Engineer: A glutamate sits on a loop between the target's helices, with binder arginines reaching for it from different CDRs. The target is an ATP-dependent protease La domain protein from Solirubrobacterales, and the binder is a nanobody.

Target sequence: MFLEDDEAEELVDEEAQSEAREAYAELVEQATDKELTPEELAELSAYGMAATVDFGLDAKQGLLDLRSENARLRLVTRLFRAATKRLDFIERAQARARSNGKVRFG

Starting nanobody: EVQLVESGGGLVQAGGSLGLSCSASGLTSRIYRMGWYRQAPGKQREFVARISSFGRAKYADTVKGRFTISRDNAKNTVYLQMNSLKPEDTAVYYCSSFTFSGKEYWGQGTLVTVSS

Folding the sequences together gives this model.
Amino acid sequence: MFLEDDEAEELVDEEAQSEAREAYAELVEQATDKELTPEELAELSAYGMAATVDFGLDAKQGLLDLRSENARLRLVTRLFRAATKRLDFIERAQARARSNGKVRFG
Amino acid sequence: EVQLVESGGGLVQAGGSLGLSCSASGLTSRIYRMGWYRQAPGKQREFVARISSFGRAKYADTVKGRFTISRDNAKNTVYLQMNSLKPEDTAVYYCSSFTFSGKEYWGQGTLVTVSS
Repeated sequence: MFLEDDEAEELVDEEAQSEAREAYAELVEQATDKELTPEELAELSAYGMAATVDFGLDAKQGLLDLRSENARLRLVTRLFRAATKRLDFIERAQARARSNGKVRFG
Repeated sequence: EVQLVESGGGLVQAGGSLGLSCSASGLTSRIYRMGWYRQAPGKQREFVARISSFGRAKYADTVKGRFTISRDNAKNTVYLQMNSLKPEDTAVYYCSSFTFSGKEYWGQGTLVTVSS
């Protein structure tokens, strides 16, 4: 038995889904210190994950223009990873600023 | 087919230490959390410790300060270092795995006996 190409193209790519959910979970843990539950993860789509994060209108419009869930999953993966990098950069910059401000000579 | 295999169980004197490990194989999705539960004879299974793929660990109050959970993401392996063991720690210890697909998997358990 074999699947037709059209049916195979409509299937969710499990690697893309896992990658997107991983990138999302990392962002959520870093930003909120909260773990996702099994029930939450089982229901996450690209739209569902994107709805909880403030990407701005251009990124959300780009997501809405995609016709494929797999394409949306790959896009949100890149967006979440970029957001996590920005958050990490901000946190490191804040840690340096607090260290300089808390170090007193005298 | 997903399999979780625990190892490291055995007999140890009270006050002693023991290390458990659990390896996952056959996965089609990435692991989010791995953890340990335990069940003593005649008692309900209880949470011991868990750790996410990002390194966030949580512990039951009864083991905090004595047990340390860690993981090697590349090997899909979780470890539980148990120190200052008490007879009350005697149980079958079960490994659990929770993937980003939302599926949970369980090992068959490894017996830890702590003698007084």

How do they meet?

Analyst: Every structure here, like every gain, loss or tie, is a computed estimate rather than a measurement. Numbering is sequential along each chain, with no antibody scheme. That glutamate is target E35, which forms salt bridges with binder R33 and R50. Binder R30 and R56 pair with other acidic residues, while binder Y32, F54, F98 and F100 cover a surface around target A25 and L41.

Engineer: Does binding survive S to N at position 52 intact?

Analyst: Yes, and it is predicted to improve. In CDR2, serine hydrogen-bonds to target E29. Asparagine bonds to both E29 and E35, so its longer amide probably helps by linking the target's helix and loop. This mutant becomes the incumbent, the design that further swaps build on.

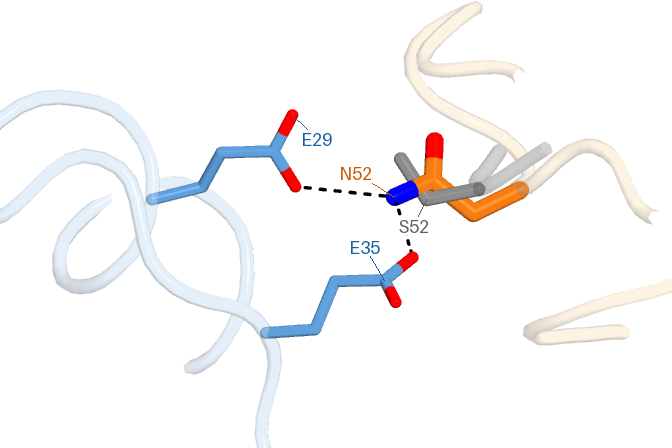
S to N at position 52 beside target E29 and E35, with the old side chain gray, the new one orange and target residues blue. Only one of the repeated predictions is pictured each time, with dashes for its possible hydrogen bonds; the text follows the consensus of the predictions, so the two can differ.

Engineer: Would trading the incumbent for the mutant with S to T at position 101 improve our hit?

Analyst: No, a predicted setback. In CDR3, serine only grazes target R21, and threonine brushes Q17, S18 and R21 without gripping them. Neighbouring binder F100 loses its contact with target A25, though the contacts offer no firm explanation. Serine stays.

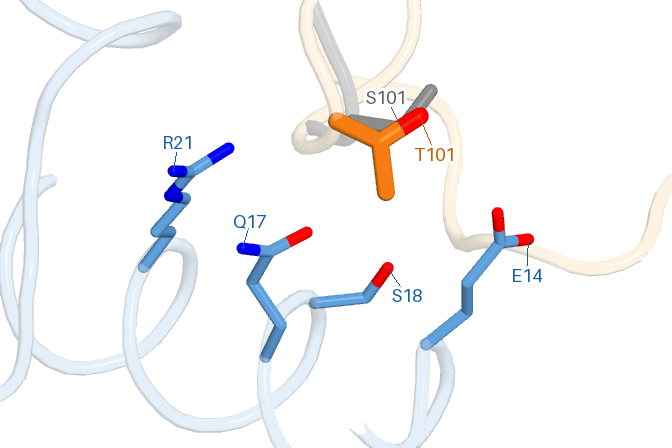
S to T at position 101, with target E14, Q17, S18 and R21.

Engineer: What does G to A at position 102 do to binding?

Analyst: It strengthens modelled binding. This CDR3 glycine hardly reaches target L41, whereas alanine rests against target A42. The added methyl plausibly fills a small nonpolar gap and may steady the loop. The swap is kept, although binder R33 loses its salt bridge to target E35.

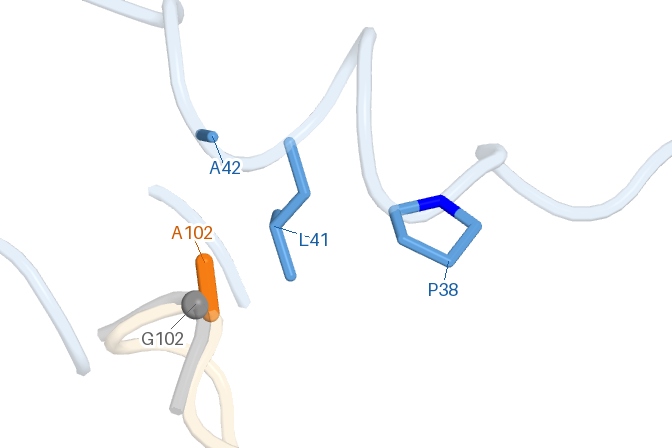
G to A at position 102, near target P38, L41 and A42.

Engineer: Consider F to Y at position 98. Does it raise, lower, or preserve binding?

Analyst: It is expected to preserve it. The CDR3 phenylalanine lies against target P38 and L41. Tyrosine keeps P38 and hydrogen-bonds to its backbone, but leaves L41. These changes may cancel, and the incumbent stands.

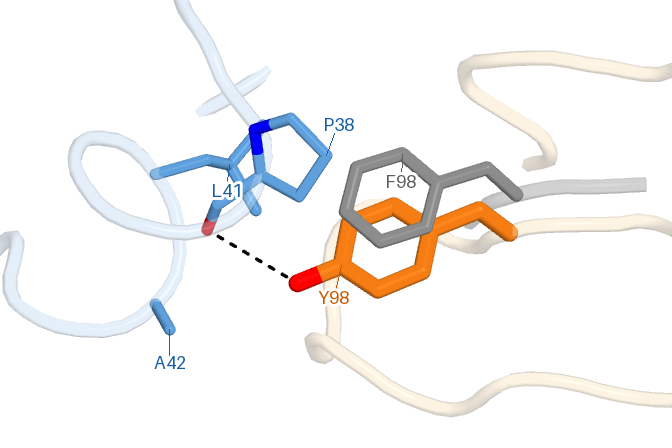
F to Y at position 98, beside target P38, L41 and A42.

Engineer: Is the mutant with R to Y at position 56 worse at binding than the incumbent?

Analyst: Yes, it is predicted to be worse. This CDR2 arginine forms salt bridges with target E29 and D33 and lies along E29 and E35. Tyrosine retains only the E35 contact. A neutral ring seems a poor substitute for positive charge amid these carboxylates, so arginine stays.

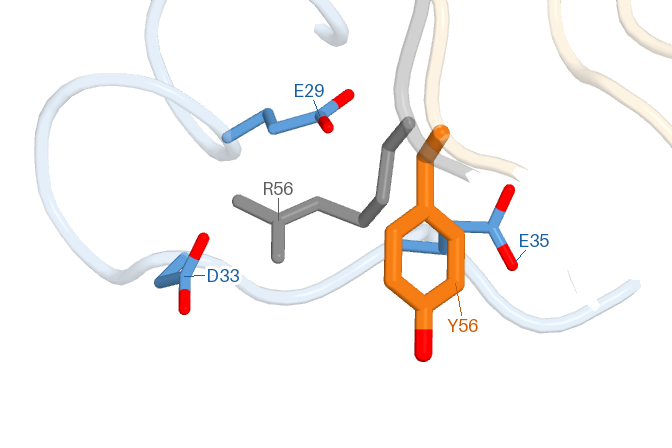
R to Y at position 56, among target E29, D33 and E35.

Engineer: True or false: compared with the incumbent, Y to F at position 32 changes binding very little.

Analyst: False; computed binding deteriorates sharply. The CDR1 tyrosine nestles against target A25 and L36 and hydrogen-bonds to the L36 backbone. With phenylalanine, the nanobody cannot be placed reliably, so its new contacts are unknown. Only a hydroxyl is removed, which suggests that the backbone bond is an anchor. Tyrosine remains.

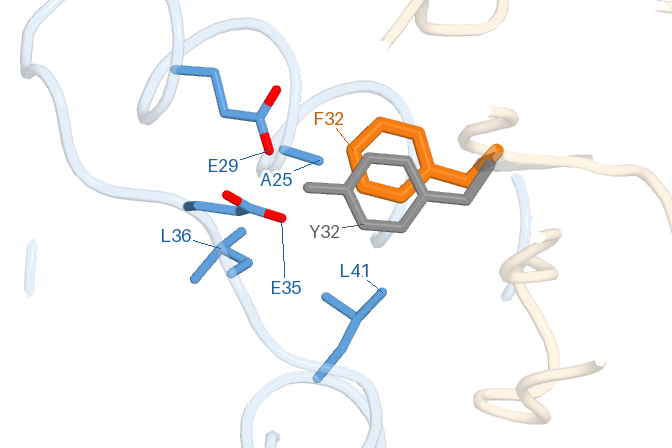
Y to F at position 32, with target A25, E29, E35, L36 and L41.

Engineer: Does binding come through N to T at position 52 intact?

Analyst: No, it weakens in the prediction. Threonine touches target E29 and E35 but, like the original serine, hydrogen-bonds only to E29. That supports the idea that bonding to both glutamates is what matters, and asparagine keeps its place.

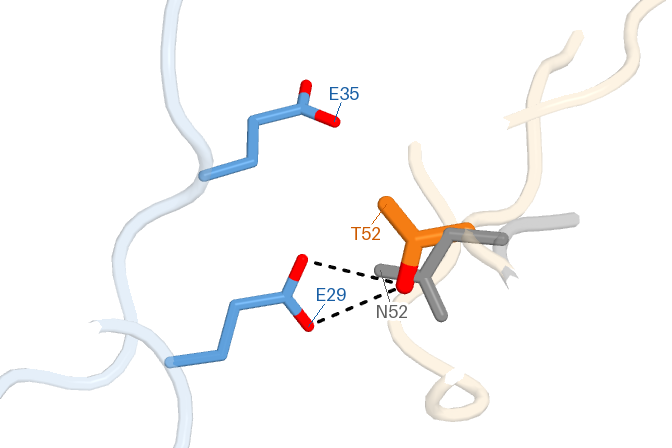
N to T at position 52, beside target E29 and E35.

Engineer: Would adopting R to K at position 50 improve on the incumbent?

Analyst: No, it is modelled as a lateral change. The CDR2 arginine pairs with target E35, while lysine finds no lasting partner. Binder K58 also loses its salt bridge to E35, but binder R33 regains one, perhaps compensating. The swap is not kept.

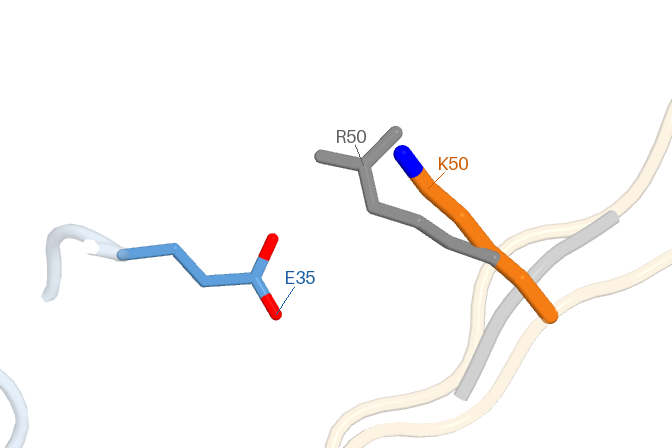
R to K at position 50, near target E35.

Engineer: What does S to I at position 29 do to binding?

Analyst: It greatly weakens predicted binding. The CDR1 serine hydrogen-bonds to target S18, and the mutant has no trustworthy bound arrangement. Isoleucine cannot make that side-chain bond, and its branched bulk may crowd or reshape the loop, but the cause is uncertain. Serine stays.

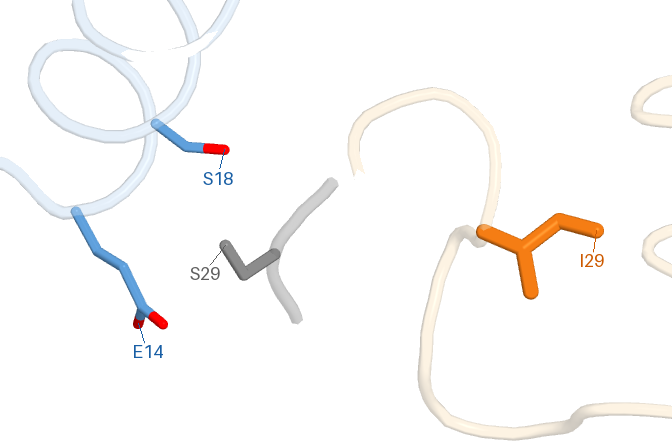
S to I at position 29, laid onto the earlier design's pose beside target E14 and S18.

Engineer: Consider F to L at position 100. Does it raise, lower, or preserve binding?

Analyst: It lowers computed binding by a wide margin. The CDR3 ring spans target S18, R21, E22, A25 and L41. Leucine keeps the first three, along with the bond from its own backbone to R21, but misses A25 and L41. Being hydrophobic is apparently insufficient without the ring's breadth and reach. Phenylalanine remains.

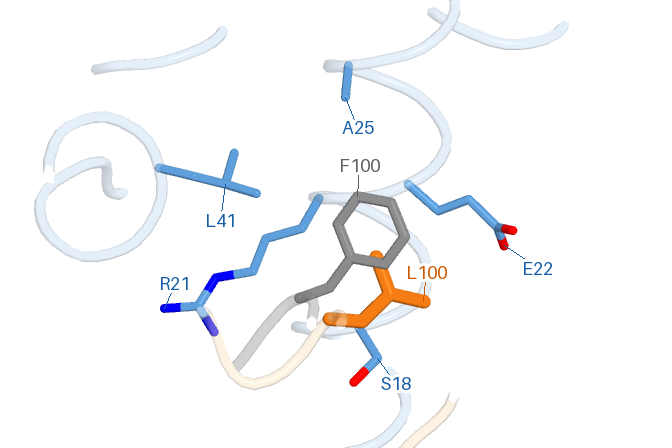
F to L at position 100, with target S18, R21, E22, A25 and L41.

Engineer: Does the mutant with T to L at position 28 bind worse than the incumbent?

Analyst: No, they are predicted to be comparable. The CDR1 threonine hydrogen-bonds to target E14, and leucine makes no persistent contact. That bond appears dispensable, but with nothing gained the incumbent stands.

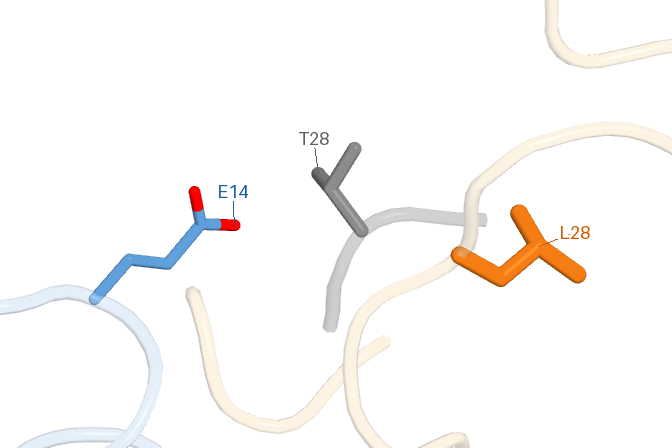
T to L at position 28, near target E14.

Engineer: True or false: combining R to Y at position 33, F to Y at position 98 and S to T at position 101 changes binding very little.

Analyst: False; modelled binding improves. In CDR1, Y33 keeps arginine's hydrogen bond to the target L36 backbone, and also leans on and hydrogen-bonds to target E35. Binder Y98 bonds to the target P38 backbone, this time retaining both P38 and L41. Position 101 trades a hydrogen bond to target E14 for packing against E14 and S18, while binder K103 gains a salt bridge to E14.

Alone, the swap at 98 is neutral and the one at 101 is unfavorable. That makes Y33 tempting to credit, but it is never introduced by itself, and the swaps may depend on each other. All three enter the new incumbent.

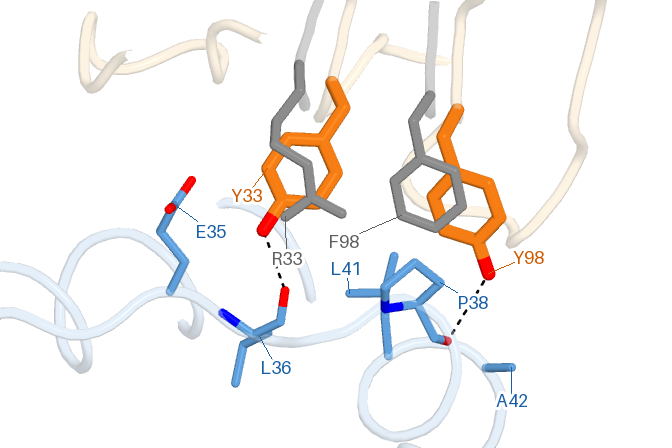
F to Y at position 98 and R to Y at position 33, with target E35, L36, P38, L41 and A42.

Engineer: Does binding survive S to Q at position 29, Y to H at position 33 and F to W at position 54 together?

Analyst: No, it is expected to weaken. Position 29 shifts from skimming target S18 to skimming E14. Histidine holds target E35 but drops the L36 backbone bond. In CDR2, tryptophan covers target E22, A25 and E26 as phenylalanine does, but misses E29. Binder Y32 also loses packing with target L36, and binder F100 with target L41. No single swap can be blamed, and none is kept.

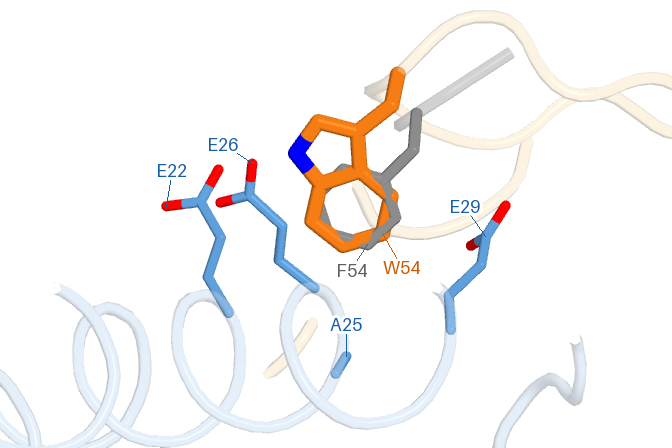
F to W at position 54, against target E22, A25, E26 and E29.

Engineer: Would replacing the incumbent with the mutant carrying Y to Q at position 33 improve our hit?

Analyst: No, the prediction is a sideways move. Glutamine still hydrogen-bonds to target E35 and now touches P38, while giving up the E35 packing and the L36 backbone bond. A ring therefore seems optional here, though the incumbent keeps tyrosine.

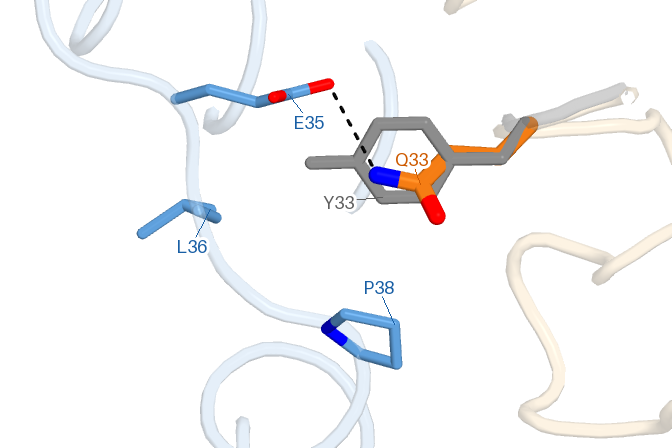
Y to Q at position 33, beside target E35, L36 and P38.

Engineer: What does T to W at position 101 do to binding?

Analyst: It weakens computed binding. Threonine sits against target E14 and S18. Tryptophan spreads over V12, E14 and Q17 and hydrogen-bonds to S18. However, binder K103 loses its salt bridge to target E14, and binder R30 and Y33 lose hydrogen bonds to target S18 and E35, respectively. The large ring may displace more useful interactions than it adds, so threonine stays.

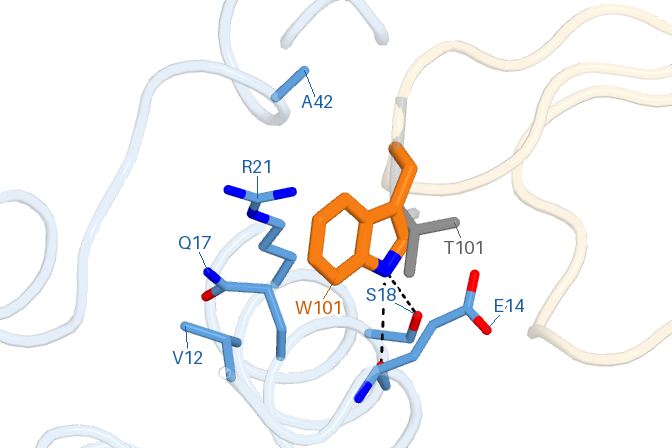
T to W at position 101, with target V12, E14, Q17, S18, R21 and A42.

Engineer: Consider R to S at position 30, Y to I at position 33 and Y to F at position 98. Together, do they raise, lower, or preserve binding?

Analyst: They preserve it in the prediction. In CDR1, R30 forms salt bridges with target E19 and E22 but lies near the like-charged target R81, whereas serine simply hydrogen-bonds to E22. Isoleucine exchanges the bonds to target E35 and L36 for contact with P38. Phenylalanine keeps target P38 but loses its backbone bond and L41. Relief of repulsion might offset these losses, although the effects cannot be separated. The incumbent stands.

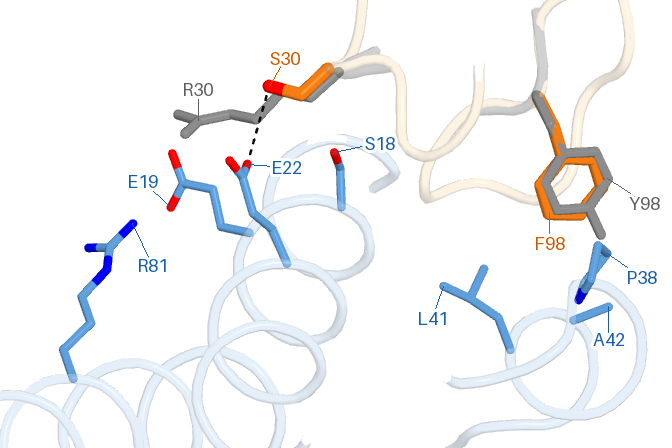
R to S at position 30 and Y to F at position 98, with target S18, E19, E22, P38, L41, A42 and R81.

Engineer: Which design comes out best overall?

Analyst: The one carrying S to N at position 52, G to A at position 102, R to Y at position 33, F to Y at position 98 and S to T at position 101. It is predicted to bind far better than the start, with a confidently modelled interface.

Its sequence is: EVQLVESGGGLVQAGGSLGLSCSASGLTSRIYYMGWYRQAPGKQREFVARINSFGRAKYADTVKGRFTISRDNAKNTVYLQMNSLKPEDTAVYYCSSYTFTAKEYWGQGTLVTVSS

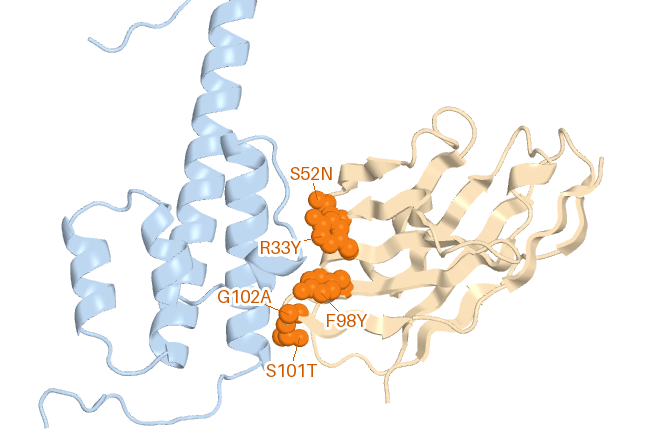
The whole final complex, with the target pale blue, the binder pale orange and side chains that differ from the start as orange spheres.

Engineer: What does this target want from a binder?

Analyst: The predictions favor aromatic anchors surrounded by partners for the target's acidic residues. The clearest anchors are tyrosine at binder position 32, bonding to the target L36 backbone, and phenylalanine at 100, reaching from the target helix around R21 to L41. They also favor asparagine at 52 between target E29 and E35, arginine at 56 for target E29 and D33, and alanine at 102 against target A42.

Tyrosines at binder positions 33 and 98 with threonine at 101 are favored as a set. Binder F54 covers the target helix, though its contribution is never isolated. Positions 28, 33, 50 and 98 each tolerate a single swap, so a visible contact is not always a needed one.

The predictions argue most strongly against removing the hydroxyl at 32, shrinking the ring at 100 to leucine, or replacing the small serine at 29 with isoleucine. They also disfavor threonine at 52, uncharged tyrosine at 56, and bulky tryptophan at 101, even though it touches more of the target.